Designing a nanobody against a bacterial plasmid stabilization protein

The surface this nanobody covers on its target, a bacterial plasmid stabilization protein, consists of an N-terminal strand and a neighbouring helical face, where aromatic side chains lie among charged and polar ones.

Target sequence: MIISYSKTFEKKFSRYDKKLQEKIFQAIQNLPDGDVKKLTGNDIPPIYRMRVSKYRILFHMNEEEIKILKVDSRGDVYK

Starting nanobody: QWQLVESGGGLVQAGGSLRLSCTASGFTDPPRWMGWYRQTAGNEREWVAFILSGGTTFYADSVKGRFTISRDNAKNTVYLQMNSLKPEDTAVYYCAAVAPSGDIYRQYWGQGTPVTVSS

Structure prediction before any mutation:
Amino acid sequence: MIISYSKTFEKKFSRYDKKLQEKIFQAIQNLPDGDVKKLTGNDIPPIYRMRVSKYRILFHMNEEEIKILKVDSRGDVYK
Amino acid sequence: QWQLVESGGGLVQAGGSLRLSCTASGFTDPPRWMGWYRQTAGNEREWVAFILSGGTTFYADSVKGRFTISRDNAKNTVYLQMNSLKPEDTAVYYCAAVAPSGDIYRQYWGQGTPVTVSS
């Protein structure tokens, strides 16, 4: 499984405090396990959302790779 | 072109210590994050510890207080000091680096170094 991170995610992630960074990083490492939901839409590859406390992590996933797209403290990433 | 070269693995008795090293070379930009994963037979690879470019460190709960990750930026080398080793720490340990690749950060893997902890 290949993991990659968008620059958008990295910029946001780097500003969080250590405890939050650890929680988010641990959750990413447990993917695809966790509070994961596939978002509806026409995206290729499909977009998924993982909840971590009050935060949401959006990512692409297929059999070969996971690409972390963004993280947001707001729950309204389902548009 | 890029390389992650691991060393320091081997056999050790429970309660003992080992120090793993990993040197990164051939990356256009220095890796931002470096760390370690491990894998036991029949299981998925699990993260162990990571260190960010600014020196912030993260550890899996199973190793907190026993393992210490550190980084020598001048040598592009990450170290994992493993103390109070237990038989359940037996695994192949993989160096990992997260480095720029085009418009993303990609995670790269070393070839692994085996660690066996005997009781």
């Amino acid at each position: 499984m290949i993991i990659s991170y968008s620059k958008t995610f990295e910029k946001k992630f780097s500003r969080y405090d250590k405890k939050l960074q650890e929680k988010i990083f641990q959750a990413i490492q447990n993917l695809p396990d966790g509070d994961v939901k596939k978002l509806t839409g026409n995206d290729i590859p499909p977009i998924y959302r993982m909840r971590v406390s009050k935060y949401r992590i959006l990512f692409h996933m297929n059999e070969e790779e996971i690409k972390i797209l963004k993280v947001d403290s707001r729950g309204d990433v389902y548009k | 072109q890029w390389q992650l070269v691991e060393s320091g693995g081997g056999l050790v008795q429970a309660g003992g210590s080992l120090r793993l090293s990993c040197t990164a070379s051939g990356f256009t930009d220095p890796p931002r994050w470096m760390g370690w994963y491990r894998q036991t037979a029949g299981n998925e690879r699990e993260w162990v510890a990571f260190i960010l470019s600014g020196g912030t460190t993260f550890y899996a709960d199973s190793v907190k207080g026993r393992f210490t990750i550190s980084r020598d930026n001048a040598k592009n080398t990450v170290y994992l000091q493993m103390n109070s080793l237990k038989p359940e720490d037996t695994a192949v340990y993989y160096c990992a680096a997260v480095a720029p690749s085009g418009d993303i950060y990609r995670q790269y893997w070393g070839q692994g170094t085996p660690v066996t902890v005997s009781s």

Residues are numbered sequentially along each chain, not by an antibody scheme. At the start, the binder's CDR3 pairs backbone to backbone with target Ile3 and Tyr5, while CDR1, CDR2 and part of the framework cover the helices. Nothing here is measured in a laboratory: every structure and outcome is a computed prediction. Each design makes its changes to the incumbent, the best binder so far.

1. With p.Leu52Val and p.Val98Thr, does the binder become less sticky toward the target? Yes, it is predicted to be much less sticky. In the incumbent, CDR2's Leu52 grazes target Gln21, and CDR3's Val98 rests against target Tyr5. Threonine may put an unwelcome hydroxyl beside that ring, but this design cannot be placed reliably on the target, and neither change can be singled out.

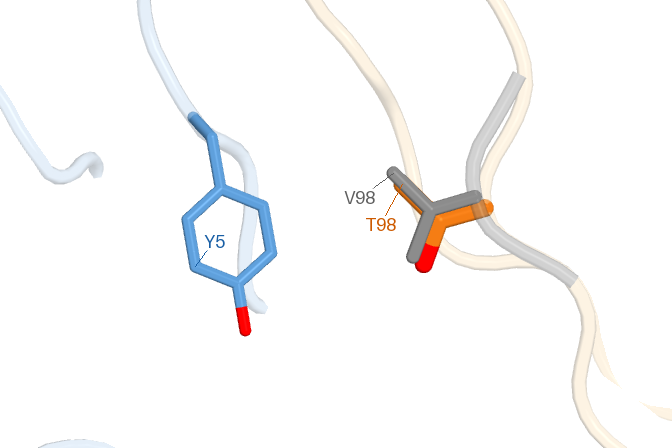
The change p.Val98Thr beside target Tyr5, with the old side chain gray, the new one orange and the target blue. The close-ups each come from a single predicted structure, whose polar contacts are dashed; the text follows the consensus of the predictions, so the two can differ.

2. Does p.Leu52Phe tend to improve or spoil binding? It tends to spoil predicted binding. This CDR2 position trades its light touch on target Gln21 for packing against target Phe13, and binder Gln107 gains a hydrogen bond to target Tyr5. These added contacts do not explain the loss, though a rigid ring may fit the space less comfortably than leucine.

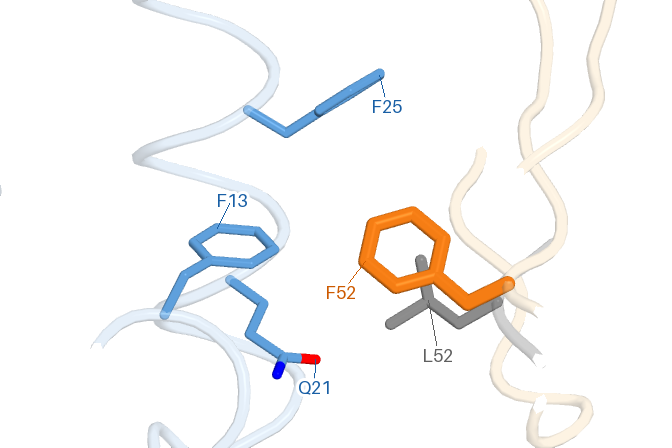
The change p.Leu52Phe with target Phe13, Gln21 and Phe25.

3. What is the likely effect of p.Arg32Asn? A loss in binding is expected. Arg32 in CDR1 just reaches target Glu10, whereas the shorter, uncharged asparagine makes no lasting contact. New contacts from binder Tyr105 and Gln107 to target Tyr5 do not compensate, which suggests that a positive charge near the glutamate is useful.

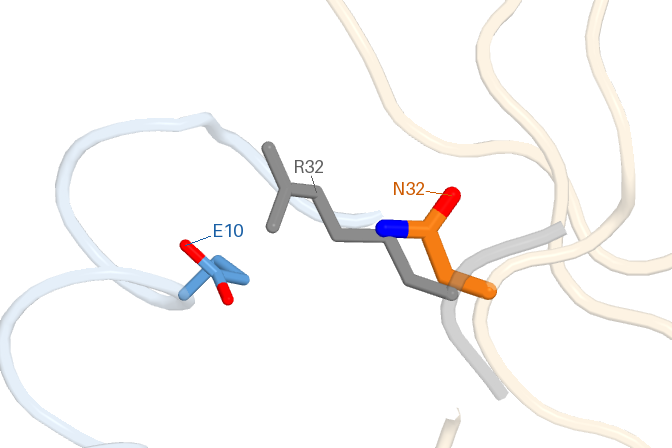
The change p.Arg32Asn with target Glu10.

4. Is the pair p.Trp33Met and p.Ile104Gln enhancing, neutral or detrimental? It is strongly detrimental to computed affinity. In CDR1, Trp33 spans target Tyr5, Phe13 and Phe25, of which methionine reaches only Phe25. In CDR3, Gln104 replaces isoleucine's faint contacts with a hydrogen bond to target Ser4, while Gly102 loses its backbone bond to target Lys7. Lost aromatic packing is a plausible cause, although the changes are not separated.

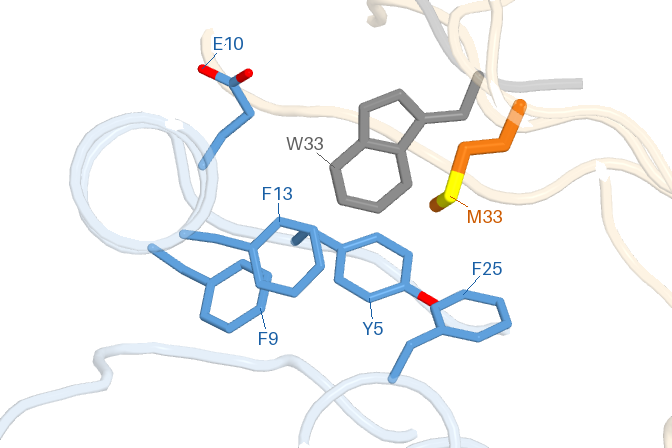
The change p.Trp33Met with target Tyr5, Phe9, Glu10, Phe13 and Phe25.

5. Where does a design with p.Phe58Asp and p.Arg106Tyr stand relative to the incumbent? It falls far behind in predicted binding. CDR2's Phe58 lies against target Gln21 and Glu22, and CDR3's Arg106 skims the target's first strand. No dependable bound arrangement emerges after the changes. Aspartate could be repelled by target Glu22, but the tyrosine may also contribute.

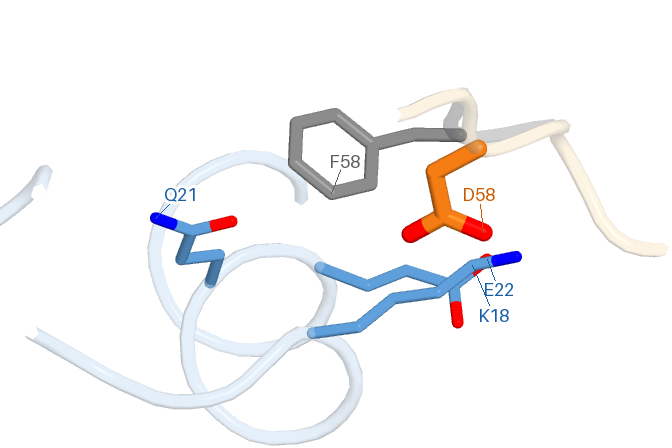
The change p.Phe58Asp, laid onto the earlier design's pose, with target Lys18, Gln21 and Glu22.

6. Does p.Gln107Thr make the binder less sticky? No, it is modelled as stickier, and this design becomes the incumbent. The CDR3 residue keeps its backbone pairing with target Ile3 and exchanges glutamine's packing for a further hydrogen bond to that residue's backbone. Threonine favors extended strands and holds its hydroxyl close to the main chain, which probably suits this pairing.

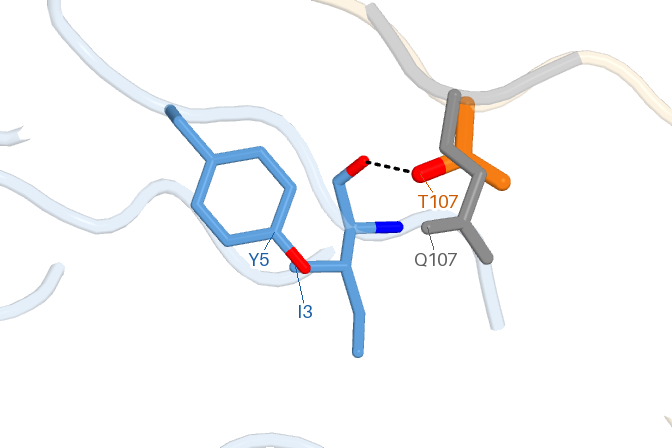
The change p.Gln107Thr with target Ile3 and Tyr5.

7. Would p.Thr28Pro improve binding or spoil it? It seems to do neither in the prediction, so the incumbent stays. Neither residue holds a contact with the target from this CDR1 position, and the loop apparently tolerates proline's restricted backbone.

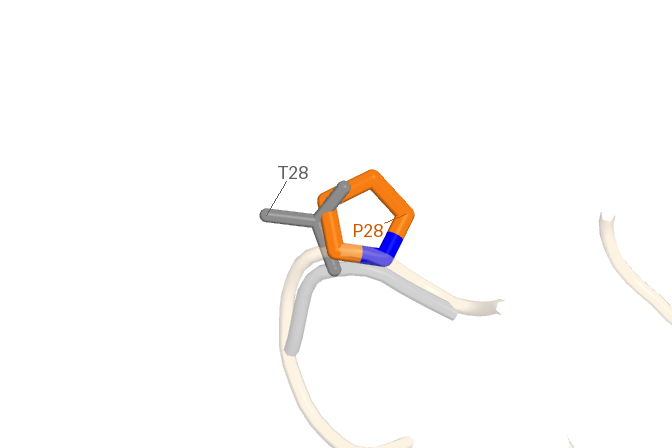
The change p.Thr28Pro, with no target residue near enough to draw.

8. What is likely to follow from p.Leu52Gln with p.Phe58Ser? A large loss in binding is predicted. In CDR2, Gln52 forms a hydrogen bond to target Gln21, which leucine only brushes. However, Phe58 covers target Gln21, Glu22 and Phe25, and the small serine retains only Glu22. Binder Thr107 also loses its backbone pairing with target Ile3. The new polar bond seems a poor exchange for that packing and pairing.

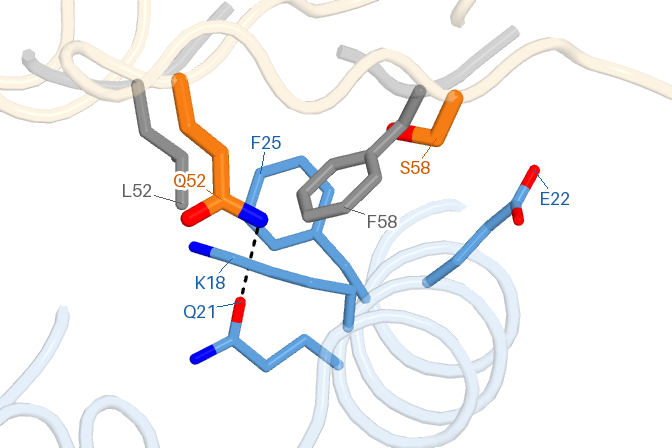
The changes p.Phe58Ser and p.Leu52Gln with target Lys18, Gln21, Glu22 and Phe25.

9. Should p.Trp33Val with p.Tyr105Leu be classed as enhancing, neutral or detrimental? The predicted effect is severely detrimental. Of tryptophan's aromatic partners, binder Val33 keeps only target Phe25. In CDR3, Leu105 preserves tyrosine's contacts and adds packing on target Tyr5. Framework Trp47 leaves target Phe25, and framework Lys64 loses its salt bridge to target Glu22, suggesting that the smaller side chains alter how the binder sits.

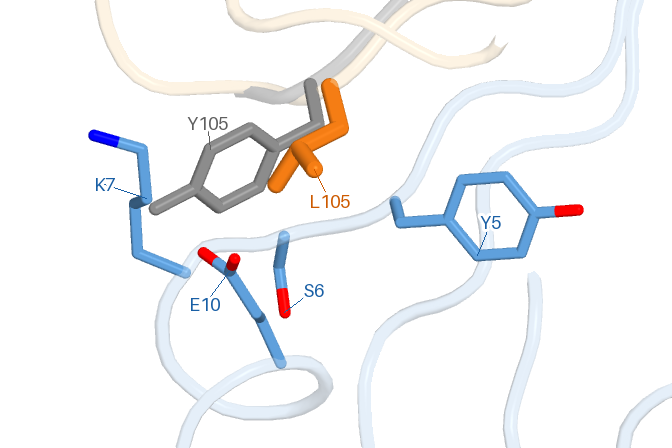
The change p.Tyr105Leu with target Tyr5, Ser6, Lys7 and Glu10.

10. Where does p.Trp33His combined with p.Tyr105Leu leave the binder? It is behind the incumbent in computed binding. Binder His33 gives up the aromatic cluster for a hydrogen bond to target Glu10. Binder Leu105 keeps the backbone pairing and packs against target Tyr5 and Glu10, but leaves target Lys7. The loss is smaller than in design 9, which shares the leucine, so histidine appears a less costly replacement for tryptophan than valine.

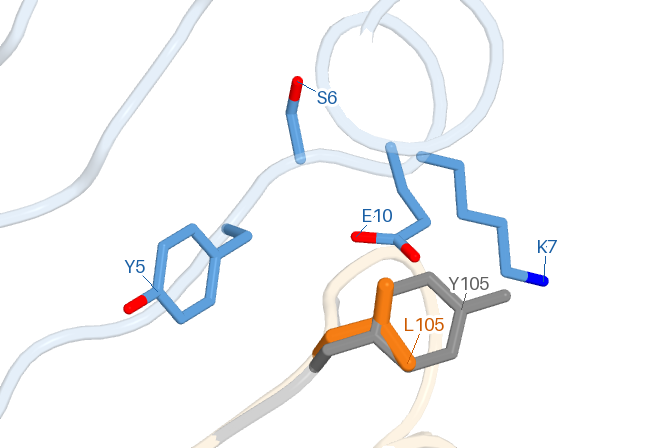
The change p.Tyr105Leu beside target Tyr5, Ser6, Lys7 and Glu10.

11. With p.Arg32Lys and p.Ile104Val, is the binder less sticky? No, it is predicted to be stickier, and both changes join Thr107 in the incumbent. Binder Arg32 by now forms a salt bridge with target Glu10, and lysine keeps it while also packing against that residue. Binder Ile104 rests on target Ser4, whereas valine also meets target Tyr5 and Lys67. Either smaller side chain may allow a closer fit.

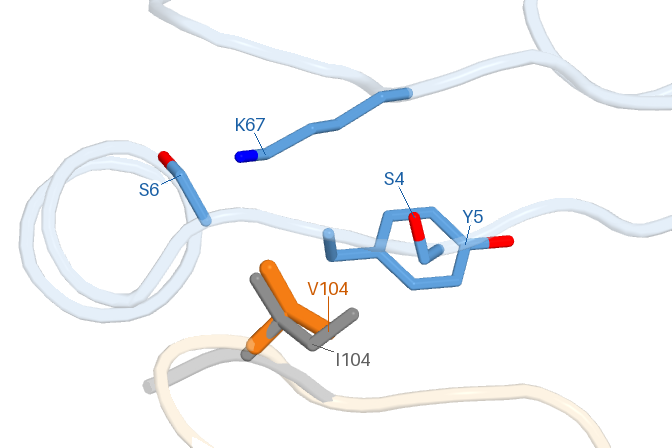
The change p.Ile104Val with target Ser4, Tyr5, Ser6 and Lys67.

12. Do p.Leu52Arg and p.Asp103Arg tend to improve or spoil binding? They spoil modelled binding badly. Binder Leu52 only grazes target Phe13 and Gln21, while arginine forms a salt bridge with target Glu10. Binder Lys32 loses its own bridge there, so the positive charges may be competing. CDR3 position 103 stays in faint contact with target Lys7, where reversing the charge could add repulsion.

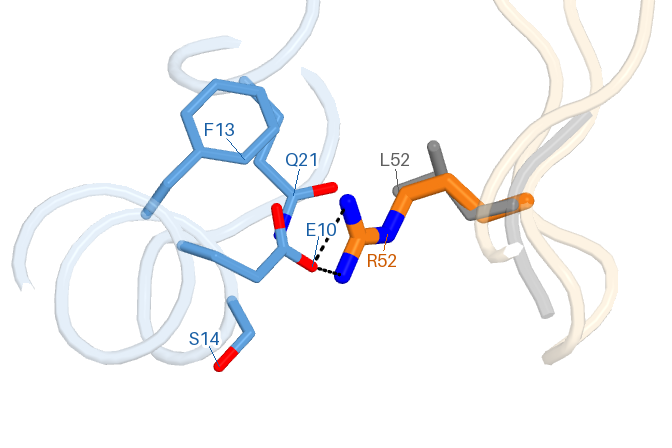
The change p.Leu52Arg with target Glu10, Phe13, Ser14 and Gln21.

13. What is the likely effect of p.Trp33Tyr with p.Val104Ile? A steep drop in binding is expected. Binder Tyr33 holds target Phe13 but misses target Tyr5 and Phe25, suggesting that an aromatic side chain needs tryptophan's breadth here. Restoring binder Ile104 also narrows that position's packing to target Ser4, so both changes may share in the loss.

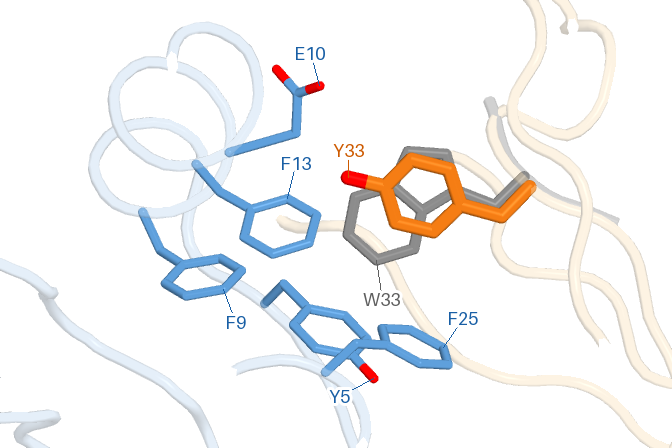
The change p.Trp33Tyr with target Tyr5, Phe9, Glu10, Phe13 and Phe25.

14. Are p.Tyr105Met and p.Arg106Lys together enhancing, neutral or detrimental? They are detrimental to predicted affinity. Binder Met105 keeps the backbone pairing and gains packing on target Tyr5, but leaves target Lys7. Lysine lies against target Ile2 as arginine does. Elsewhere, binder Lys32 parts from target Glu10 and binder Val104 from target Tyr5, so the original CDR3 residues may help position their neighbours.

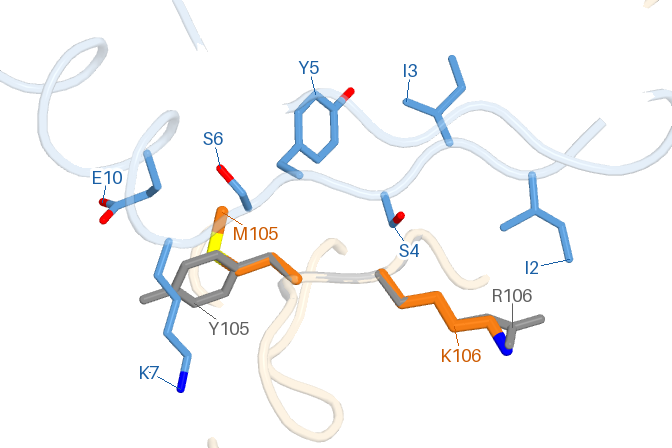
The changes p.Tyr105Met and p.Arg106Lys with target Ile2 through Lys7, and Glu10.

15. How does a design with p.Lys32Arg and p.Thr107Gln compare with the incumbent? It trails in predicted binding. Both changes restore starting residues. Binder Arg32 keeps the salt bridge to target Glu10 without the packing, Gln107 lacks threonine's extra bond to target Ile3, and binder Val104 slips off target Lys67. This agrees with design 6, though it does not isolate the value of the lysine.

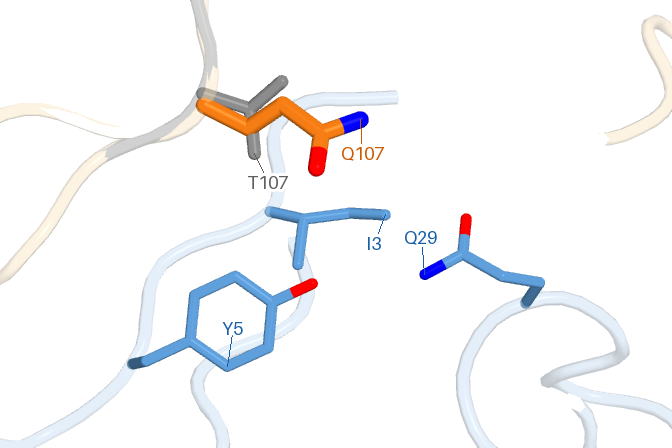
The change p.Thr107Gln with target Ile3, Tyr5 and Gln29.

16. Do p.Ser53Gly and p.Phe58Leu leave the binder less sticky? No, it is computed to be stickier, and it becomes the incumbent. CDR2 position 53 has no persistent target contact either way. Binder Leu58 gives up target Phe13 but still covers target Gln21, Glu22 and Phe25. Binder Tyr37 regains packing on target Gln29, while binder Trp47 and the Thr57 backbone gain hydrogen bonds to target Gln26 and Lys18, respectively. A smaller hydrophobic residue, a more flexible loop, or both may let this face settle closer.

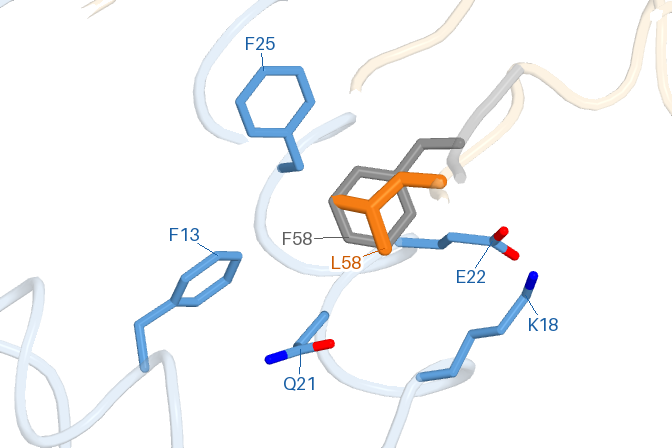
The change p.Phe58Leu with target Phe13, Lys18, Gln21, Glu22 and Phe25.

17. Would p.Phe50Arg with p.Arg106Tyr improve or spoil binding? The pair is predicted to spoil it greatly. In the incumbent, CDR2's Phe50 sits against target Phe25 and CDR3's Arg106 against target Ile2. The new design yields no trustworthy complex to inspect. Burying a charge beside a phenylalanine could be costly, but p.Arg106Tyr also appears in design 5, so it too remains suspect.

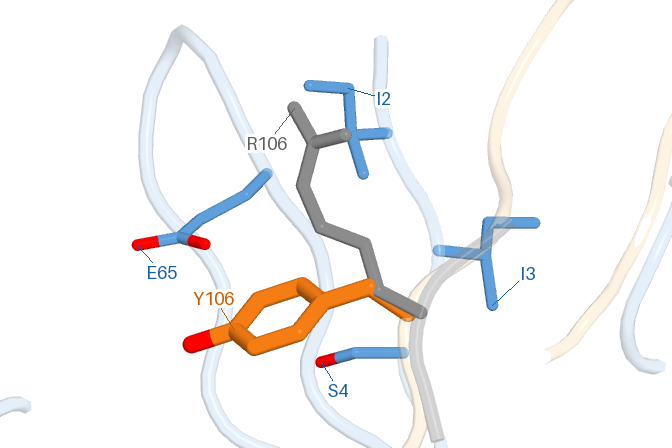
The change p.Arg106Tyr with target Ile2, Ile3, Ser4 and Glu65.

Design 16 is the best overall. It carries p.Arg32Lys, p.Ser53Gly, p.Phe58Leu, p.Ile104Val and p.Gln107Thr, and is predicted to bind far better than the start, with a confidently modelled interface.

Final nanobody: QWQLVESGGGLVQAGGSLRLSCTASGFTDPPKWMGWYRQTAGNEREWVAFILGGGTTLYADSVKGRFTISRDNAKNTVYLQMNSLKPEDTAVYYCAAVAPSGDVYRTYWGQGTPVTVSS

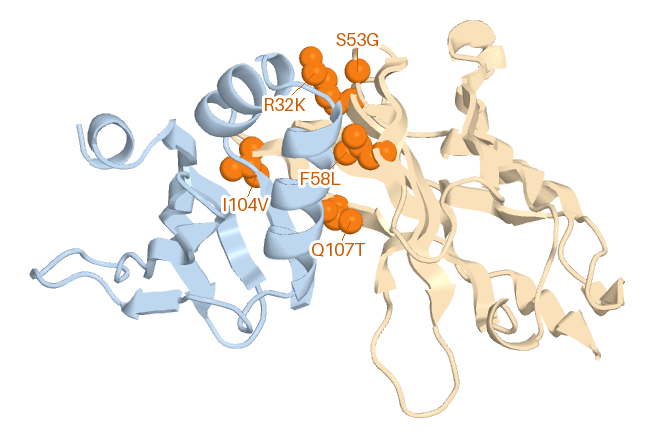
The whole final complex, with the target pale blue, the binder pale orange and side chains that differ from the start as orange spheres.

The predictions favor a binder with a broad aromatic centre. Its Trp33 spans target Tyr5, Phe13 and Phe25, and its Trp47 and Phe50 add packing on target Phe25. Along the target's strand, they favor backbone pairing from binder Tyr105 and Thr107, with compact Val104 against target Ser4 and Lys67, and binder Arg106 and Trp109 against target Ile2. The short, hydroxyl-bearing Thr107 is the only gain shown by a change made alone.

Around the centre, the predictions favor a positive side chain at binder position 32 facing target Glu10, and medium-sized hydrophobic leucines at binder positions 52 and 58. Polar contacts complete the rim, including binder Tyr37 with target Gln29, binder Thr57 with target Lys18, and binder Tyr59 and Lys64 with target Glu22.

They disfavor designs that replace binder Trp33, Leu52 or Tyr105, remove the charge at 32, put a small polar or acidic residue at 58, or introduce Arg50 or Tyr106, although most of that evidence comes from paired changes. On this surface, a new hydrogen bond or salt bridge is not expected to pay for lost hydrophobic packing across the aromatic centre.